# Refining a minibinder against a bacterial dTTP/UTP pyrophosphatase

The binder covers a surface of bacterial dTTP/UTP pyrophosphatase made mostly of loops, where aromatic and aliphatic side chains lie among charged ones.

Target sequence: MLFKNIRPLVLASQSPRRVELLRRLGLDFIQKGADVDESPLPSEEPEAYCLRLAGEKAAMVARDYVYDWVLAADTIVVREGRILGKPRDQDEACSMLQALAGNWHQVITAFSLHNLSLNSEFSCADATQVRFSVLSPSLIAAYVGSGEPMDKAGAYAMQELGAFFVEGIKGSPTTVIGLPLPLVVSKLLEFKIIAV

Starting binder, 92 residues: NELEKAYEVKVALWEYLREKSPKFREELNEEASKVMGEIVKVLVKYGVKPEEEYPEEAVEAIRKAVIEKLGEKAYEKFEEVLEEAGLIKKKQ

Backbone model:
Amino acid sequence: MLFKNIRPLVLASQSPRRVELLRRLGLDFIQKGADVDESPLPSEEPEAYCLRLAGEKAAMVARDYVYDWVLAADTIVVREGRILGKPRDQDEACSMLQALAGNWHQVITAFSLHNLSLNSEFSCADATQVRFSVLSPSLIAAYVGSGEPMDKAGAYAMQELGAFFVEGIKGSPTTVIGLPLPLVVSKLLEFKIIAV
Amino acid sequence: NELEKAYEVKVALWEYLREKSPKFREELNEEASKVMGEIVKVLVKYGVKPEEEYPEEAVEAIRKAVIEKLGEKAYEKFEEVLEEAGLIKKKQ
């Protein structure tokens, strides 16, 4: 094990991908979902939106975990300045994938660390560029038919079936998966939540 | 402040239980965390060290607080952790 916890940690996320990323580091933590209002504010920039949601999720869970460090995150897909959320139905999933096919887009993941007992809050965002291969309408339909897109921002997951059309990345792969591990680990060490 | 003091007691209890109780290491979850929160409040109120056998008045206060907030089943389950760690006496 490269790291060990030296303080209790709560992950305020239901994302299996984020759980897996932290578990690969050998970290122990309690998982607790946060159900916040994900409506954007008027004229809110994508990064600001992502940071706000990560902070709100951490704050919500921290109220129930006063004596713990709470880590939350939020991930968005951005194409031409527009946030692509989770598709509402299969038609929207197809439309999102058609817009992304053969093009670059951004994935932004923000994370937030809160500790109410120490009156401590920290938030940070990372943006990574992702390029899709060209996708035929039939390939898009088959992928949407798998069901994988329906609970994913931008209608895809790089770590799963969607790997076959992620042609390139400029930035951090773990940001695309859902948690920018280089930055997260740096802060967990800095705040003495983990140690080598 | 009072929250920071309680946090330090929680960290000390958490570290001690991880070292002394295999059951604690295997069963760390939301319920266990809530039980620990109630325990920490009592330990702070009574000035009790988290790493040493608790006086009986603190044990009874813990039992009452945990049962009231989380139920008897939650207390009985965590009672085993406290016994295993030597913080309360094992039942006859």

Nothing here is measured in a lab: the structures are modelled, and every effect is judged from those predictions. Each step mutates the template, the best design so far, and is compared with it.

## Step 1: Positions 28 and 33

The mutations are L to Y at position 28 and S to Y at position 33. The binder's L28, in a loop, rests on target I30, while S33, in helix 3, touches target Y65.

The pair is predicted to be beneficial and becomes the template. Y28 adds target P8 and hydrogen-bonds to D68. Y33 lies against target Y65, Y67 and D68 and hydrogen-bonds to the backbone of V66 and Y67. Both tyrosines probably help by combining a broad ring with a hydroxyl.

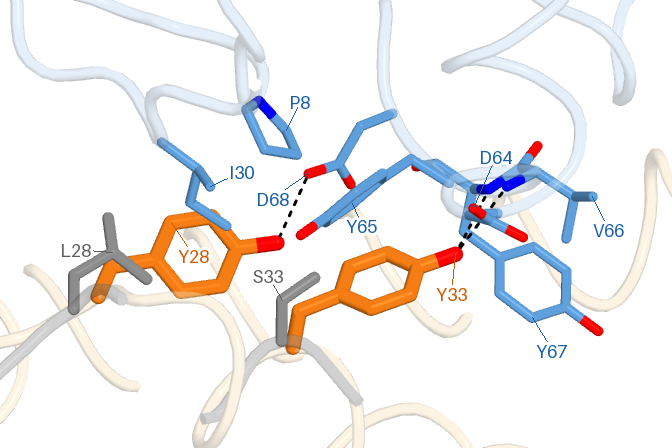
L28Y and S33Y near target P8, I30 and Y65 to D68, with old side chains gray, new ones orange and target residues blue. These views use one predicted model apiece and draw its polar contacts as dashes; the text counts only contacts that most of the models share.

## Step 2: Positions 18 and 33

R to Q at position 18, in helix 1, accompanies Y to M at position 33. R18 forms a salt bridge with target D28, and Y33 bonds to the target backbone.

Binding is predicted to weaken sharply, so the template stays. Q18 has no stable contact. M33 touches target P8, I30, Y65 and D68 but lacks a hydroxyl for the backbone bonds. Either loss could be responsible.

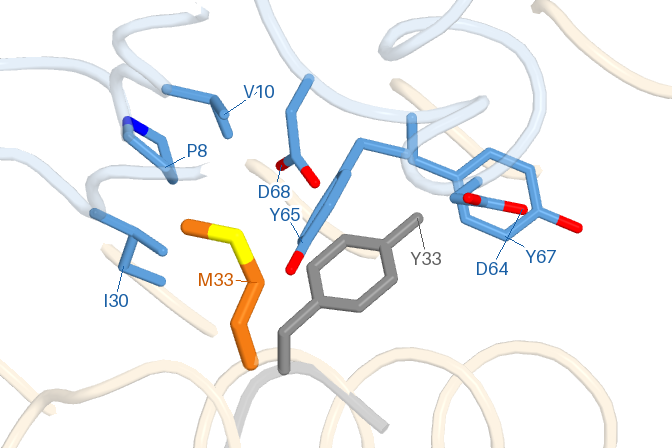
Y33M with target P8, I30, Y65, Y67 and D68.

## Step 3: Positions 30 and 33

Next come E to M at position 30 and Y to W at position 33. The binder's E30, in helix 3, pairs with target K32 and, like Y33, touches target Y65.

This combination is predicted to be strongly deleterious and is dropped. M30 meets target I30 and K32 without a salt bridge. W33 hydrogen-bonds to target D68 but loses the backbone bonds, suggesting that a larger ring cannot simply replace tyrosine.

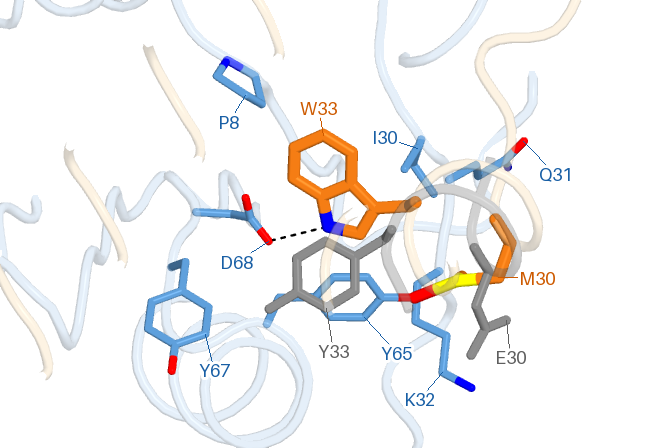
E30M and Y33W with target P8, I30, K32, Y65 and D68.

## Step 4: Positions 4 and 28

This step makes E to R at position 4 and Y to F at position 28. E4, in helix 1, touches target L118, while Y28 contacts target P8, I30 and D68.

The mutations are predicted to weaken binding greatly and are discarded. R4 still touches target L118. F28, unable to bond to target D68, leaves P8 for D28, F29 and I30, and binder Y33 loses its backbone bonds. The missing hydroxyl may have positioned both rings.

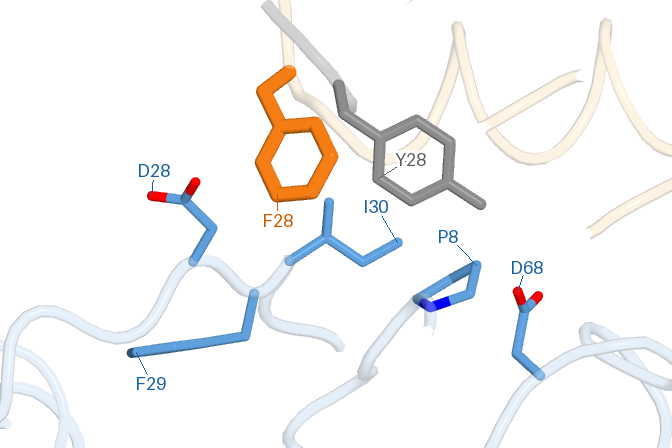
Y28F with target P8, D28, F29, I30 and D68.

## Step 5: Positions 6 and 25

A to E at position 6 is paired with R to K at position 25. A6, in helix 1, sits against target Y67, and R25, in helix 2, grazes target D28.

The change is predicted to strengthen binding, and both mutations enter the template. E6 keeps the packing and adds a hydrogen bond to target Y67, a natural partner for a carboxylate. K25 makes no lasting contact, so E6 is the likelier contributor, though it is not tested alone.

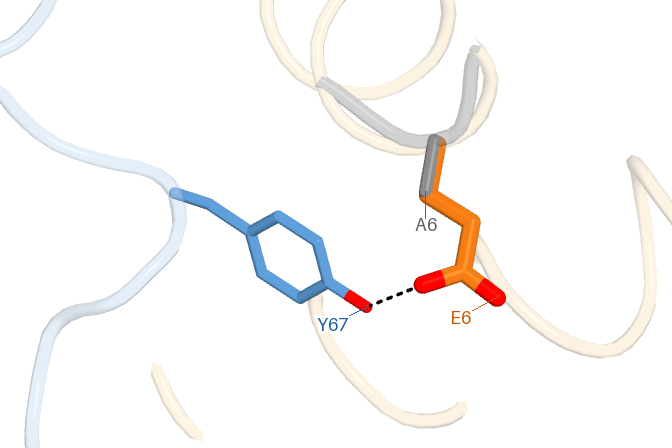
A6E beside target Y67.

## Step 6: Positions 4 and 15

Here the mutations are E to A at position 4 and E to P at position 15, both in helix 1. E4 touches target L118, while E15 has no steady partner.

The effect is predicted to be neutral, leaving the template unchanged. A4 loses its contact and P15 only brushes target I6. The contact with target L118 from position 4 seems to matter little.

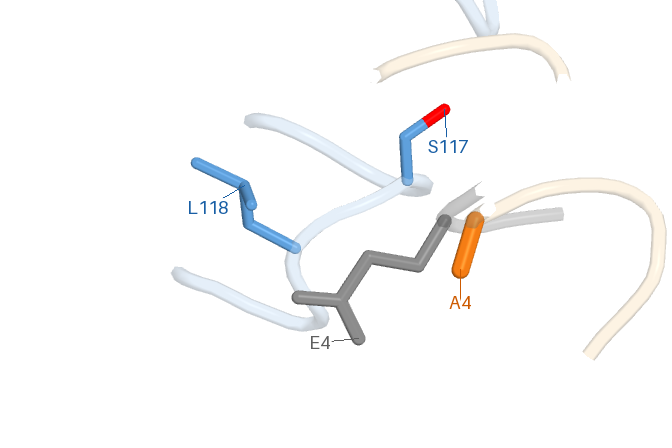
E4A near target S117 and L118.

## Step 7: Positions 4 and 18

E to L at position 4 comes with R to L at position 18. The old residues contact target L118 and D28, respectively.

No real change in binding is predicted, and the template is kept. L4 skims target S117 and L118, L18 loses the salt bridge, and binder E15 gains one with target R7. R18 thus appears replaceable, which casts suspicion on Y33M in step 2.

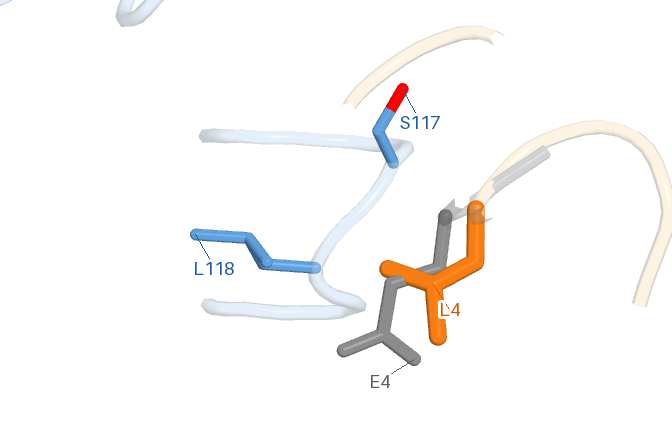
E4L near target S117 and L118.

## Step 8: Positions 28 and 41

The mutations are Y to K at position 28 and K to N at position 41. Y28 spans target P8, I30 and D68, while K41, in helix 3, barely reaches target Y67.

Together they are predicted to be deleterious and are not kept. K28 forms a salt bridge with target D28, and N41 hydrogen-bonds to target Y67. These gains apparently cannot offset the lost contacts with target P8 and D68.

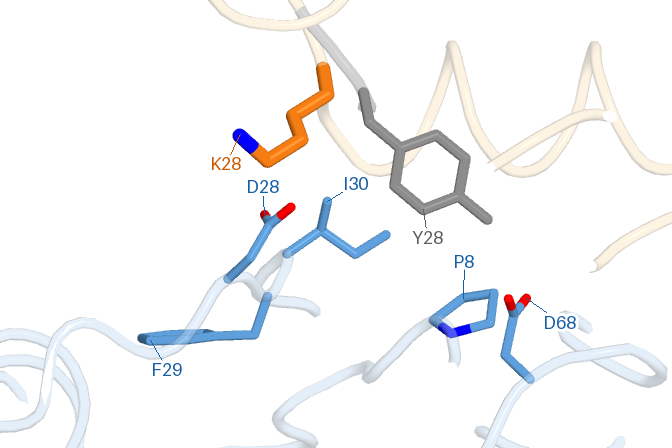
Y28K with target P8, D28, I30 and D68.

## Step 9: Positions 7 and 28

Y to W at position 7 joins Y to H at position 28. The binder's Y7, in helix 1, packs against target Y67, S117 and L118 and hydrogen-bonds to N115. Y28 holds target P8, I30 and D68.

Predicted binding weakens markedly, so the template stands. W7 adds target R7 but loses its hydrogen bond. H28 gives up all three partners for target D28, resembling the shift of F28 and K28, though W7 may share the blame.

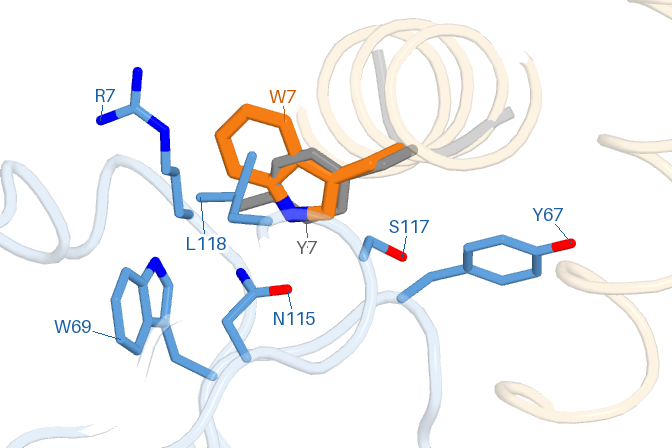
Y7W with target R7, Y67, N115, S117 and L118.

## Step 10: Positions 10 and 37

This step tries K to F at position 10 and G to A at position 37. K10, in helix 1, touches target Y67 and forms a salt bridge with D68. G37, in helix 3, hardly meets target Y67.

The result is predicted to be beneficial and becomes the template. F10 trades the salt bridge for packing against target P8 and Y67, A37 rests on Y67, and binder E15 pairs with target R7. Better nonpolar packing is a plausible reason, and alanine may also steady the helix.

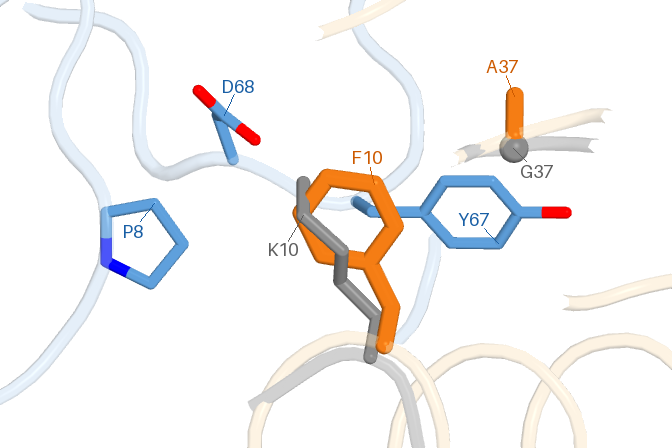
K10F and G37A with target P8, Y67 and D68.

## Step 11: Positions 10 and 29

F to W at position 10 is combined with N to Y at position 29. F10 contacts target P8 and Y67, while the binder's loop residue N29 grazes target I30.

The pair is predicted to weaken binding and is set aside. W10 keeps both contacts and adds a hydrogen bond to target D68, while Y29 remains peripheral. The contacts do not explain the decline.

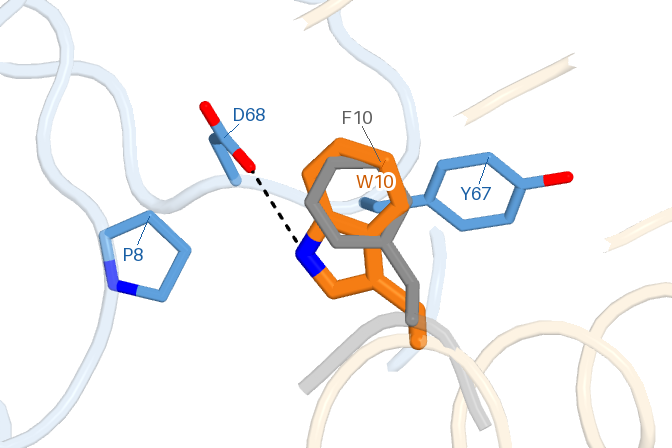
F10W with target P8, Y67 and D68.

## Step 12: Positions 3 and 30

The mutations are L to P at position 3 and E to V at position 30. L3, in helix 1, touches target S117, and E30 contacts target K32 and Y65.

A deleterious effect is predicted, so neither carries forward. P3 loses its contact, and V30 retains only target Y65. As in step 3, removing the salt bridge may be costly, but so may the proline.

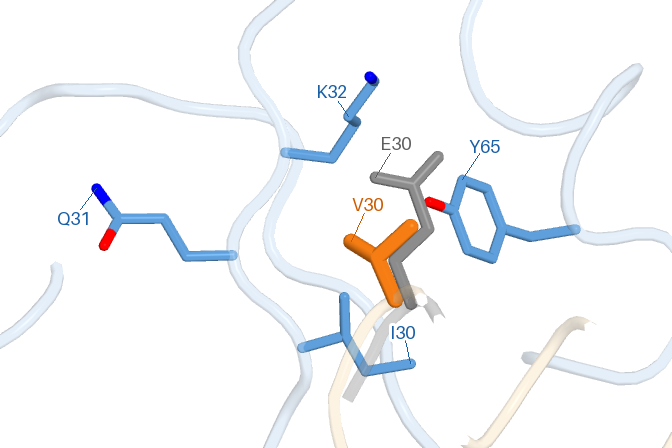
E30V with target I30, K32 and Y65.

## Step 13: Positions 37 and 41

A to Q at position 37 comes with K to R at position 41. A37 rests on target Y67, which K41 only brushes.

These mutations are predicted to be neutral, and the template remains. Q37 and R41 reproduce the old contacts, so their extra size seems to add nothing.

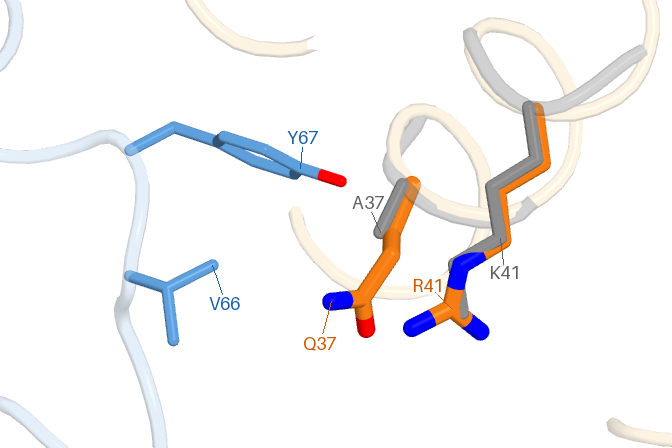
A37Q and K41R near target V66 and Y67.

## Step 14: Positions 14 and 29

Next are W to F at position 14 and N to I at position 29. W14, in helix 1, covers target N5, I6, R7 and P8, while N29 skims target I30.

Weaker binding is predicted, and the template is retained. F14 reaches only target R7 and P8, I29 stays marginal, and binder Y33 loses one backbone bond. The smaller ring probably covers too little, although both steps that replace N29 fare worse.

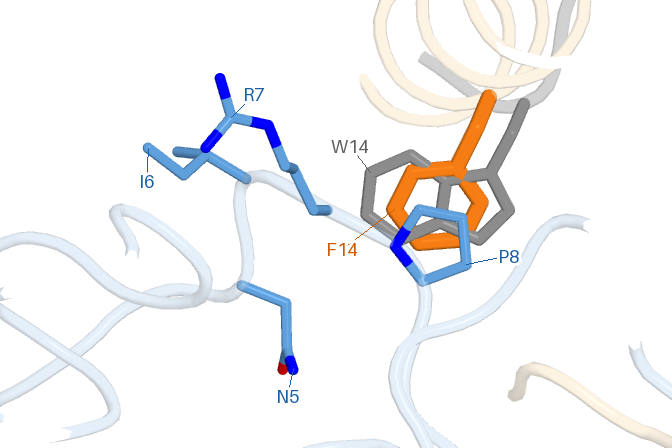
W14F with target N5, I6, R7 and P8.

## Step 15: Positions 33 and 41

Y to V at position 33 is paired with K to Y at position 41. Y33 lies along target Y65 to D68, bonding to the backbone, and K41 grazes target Y67.

The combination is predicted to be strongly deleterious and is discarded. V33 touches only target Y65, and Y41 finds no steady partner. Valine likely lacks both the reach and the hydroxyl this site favors.

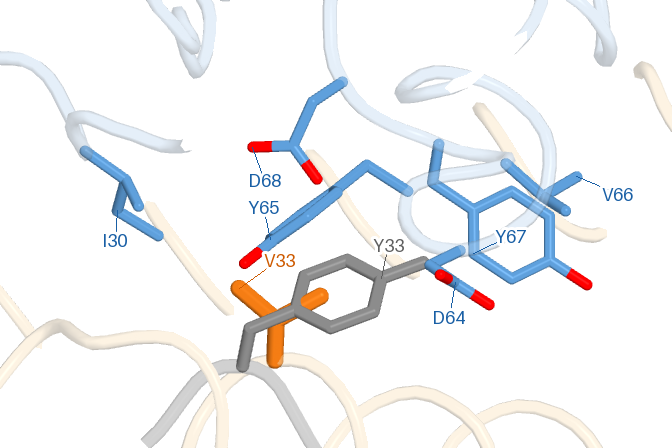
Y33V with target I30 and Y65 to D68.

## What this target wants from a binder

The best design comes from step 10 and carries A6E, K10F, R25K, L28Y, S33Y and G37A. Its interface is modelled with confidence, and it is predicted to bind far better than the start.

Final sequence: NELEKEYEVFVALWEYLREKSPKFKEEYNEEAYKVMAEIVKVLVKYGVKPEEEYPEEAVEAIRKAVIEKLGEKAYEKFEEVLEEAGLIKKKQ

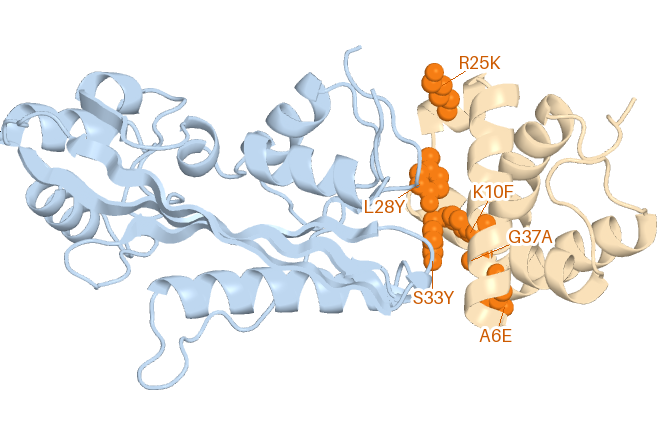
The final complex, with the target pale blue, the binder pale orange and side chains that differ from the start as orange spheres.

Because mutations come in pairs, individual preferences are inferences. The predictions most clearly favor tyrosines at binder positions 28 and 33: one packs against target P8 and I30 and bonds to D68, and the other bonds to the backbone of V66 and Y67. Every design replacing either fares worse, even with another aromatic ring.

Around target Y67, they favor a hydrogen-bond acceptor at binder position 6, tyrosine at 7, phenylalanine at 10 and alanine at 37, where glutamine also seems tolerated. They also favor tryptophan at binder position 14, covering target N5 to P8, and glutamate at 30, facing target K32. Binder positions 4, 15 and 18 look more forgiving.

The predictions argue against removing the tyrosine hydroxyls, shrinking the ring at binder position 14, or trading the hold on target P8 and D68 for contacts with target D28.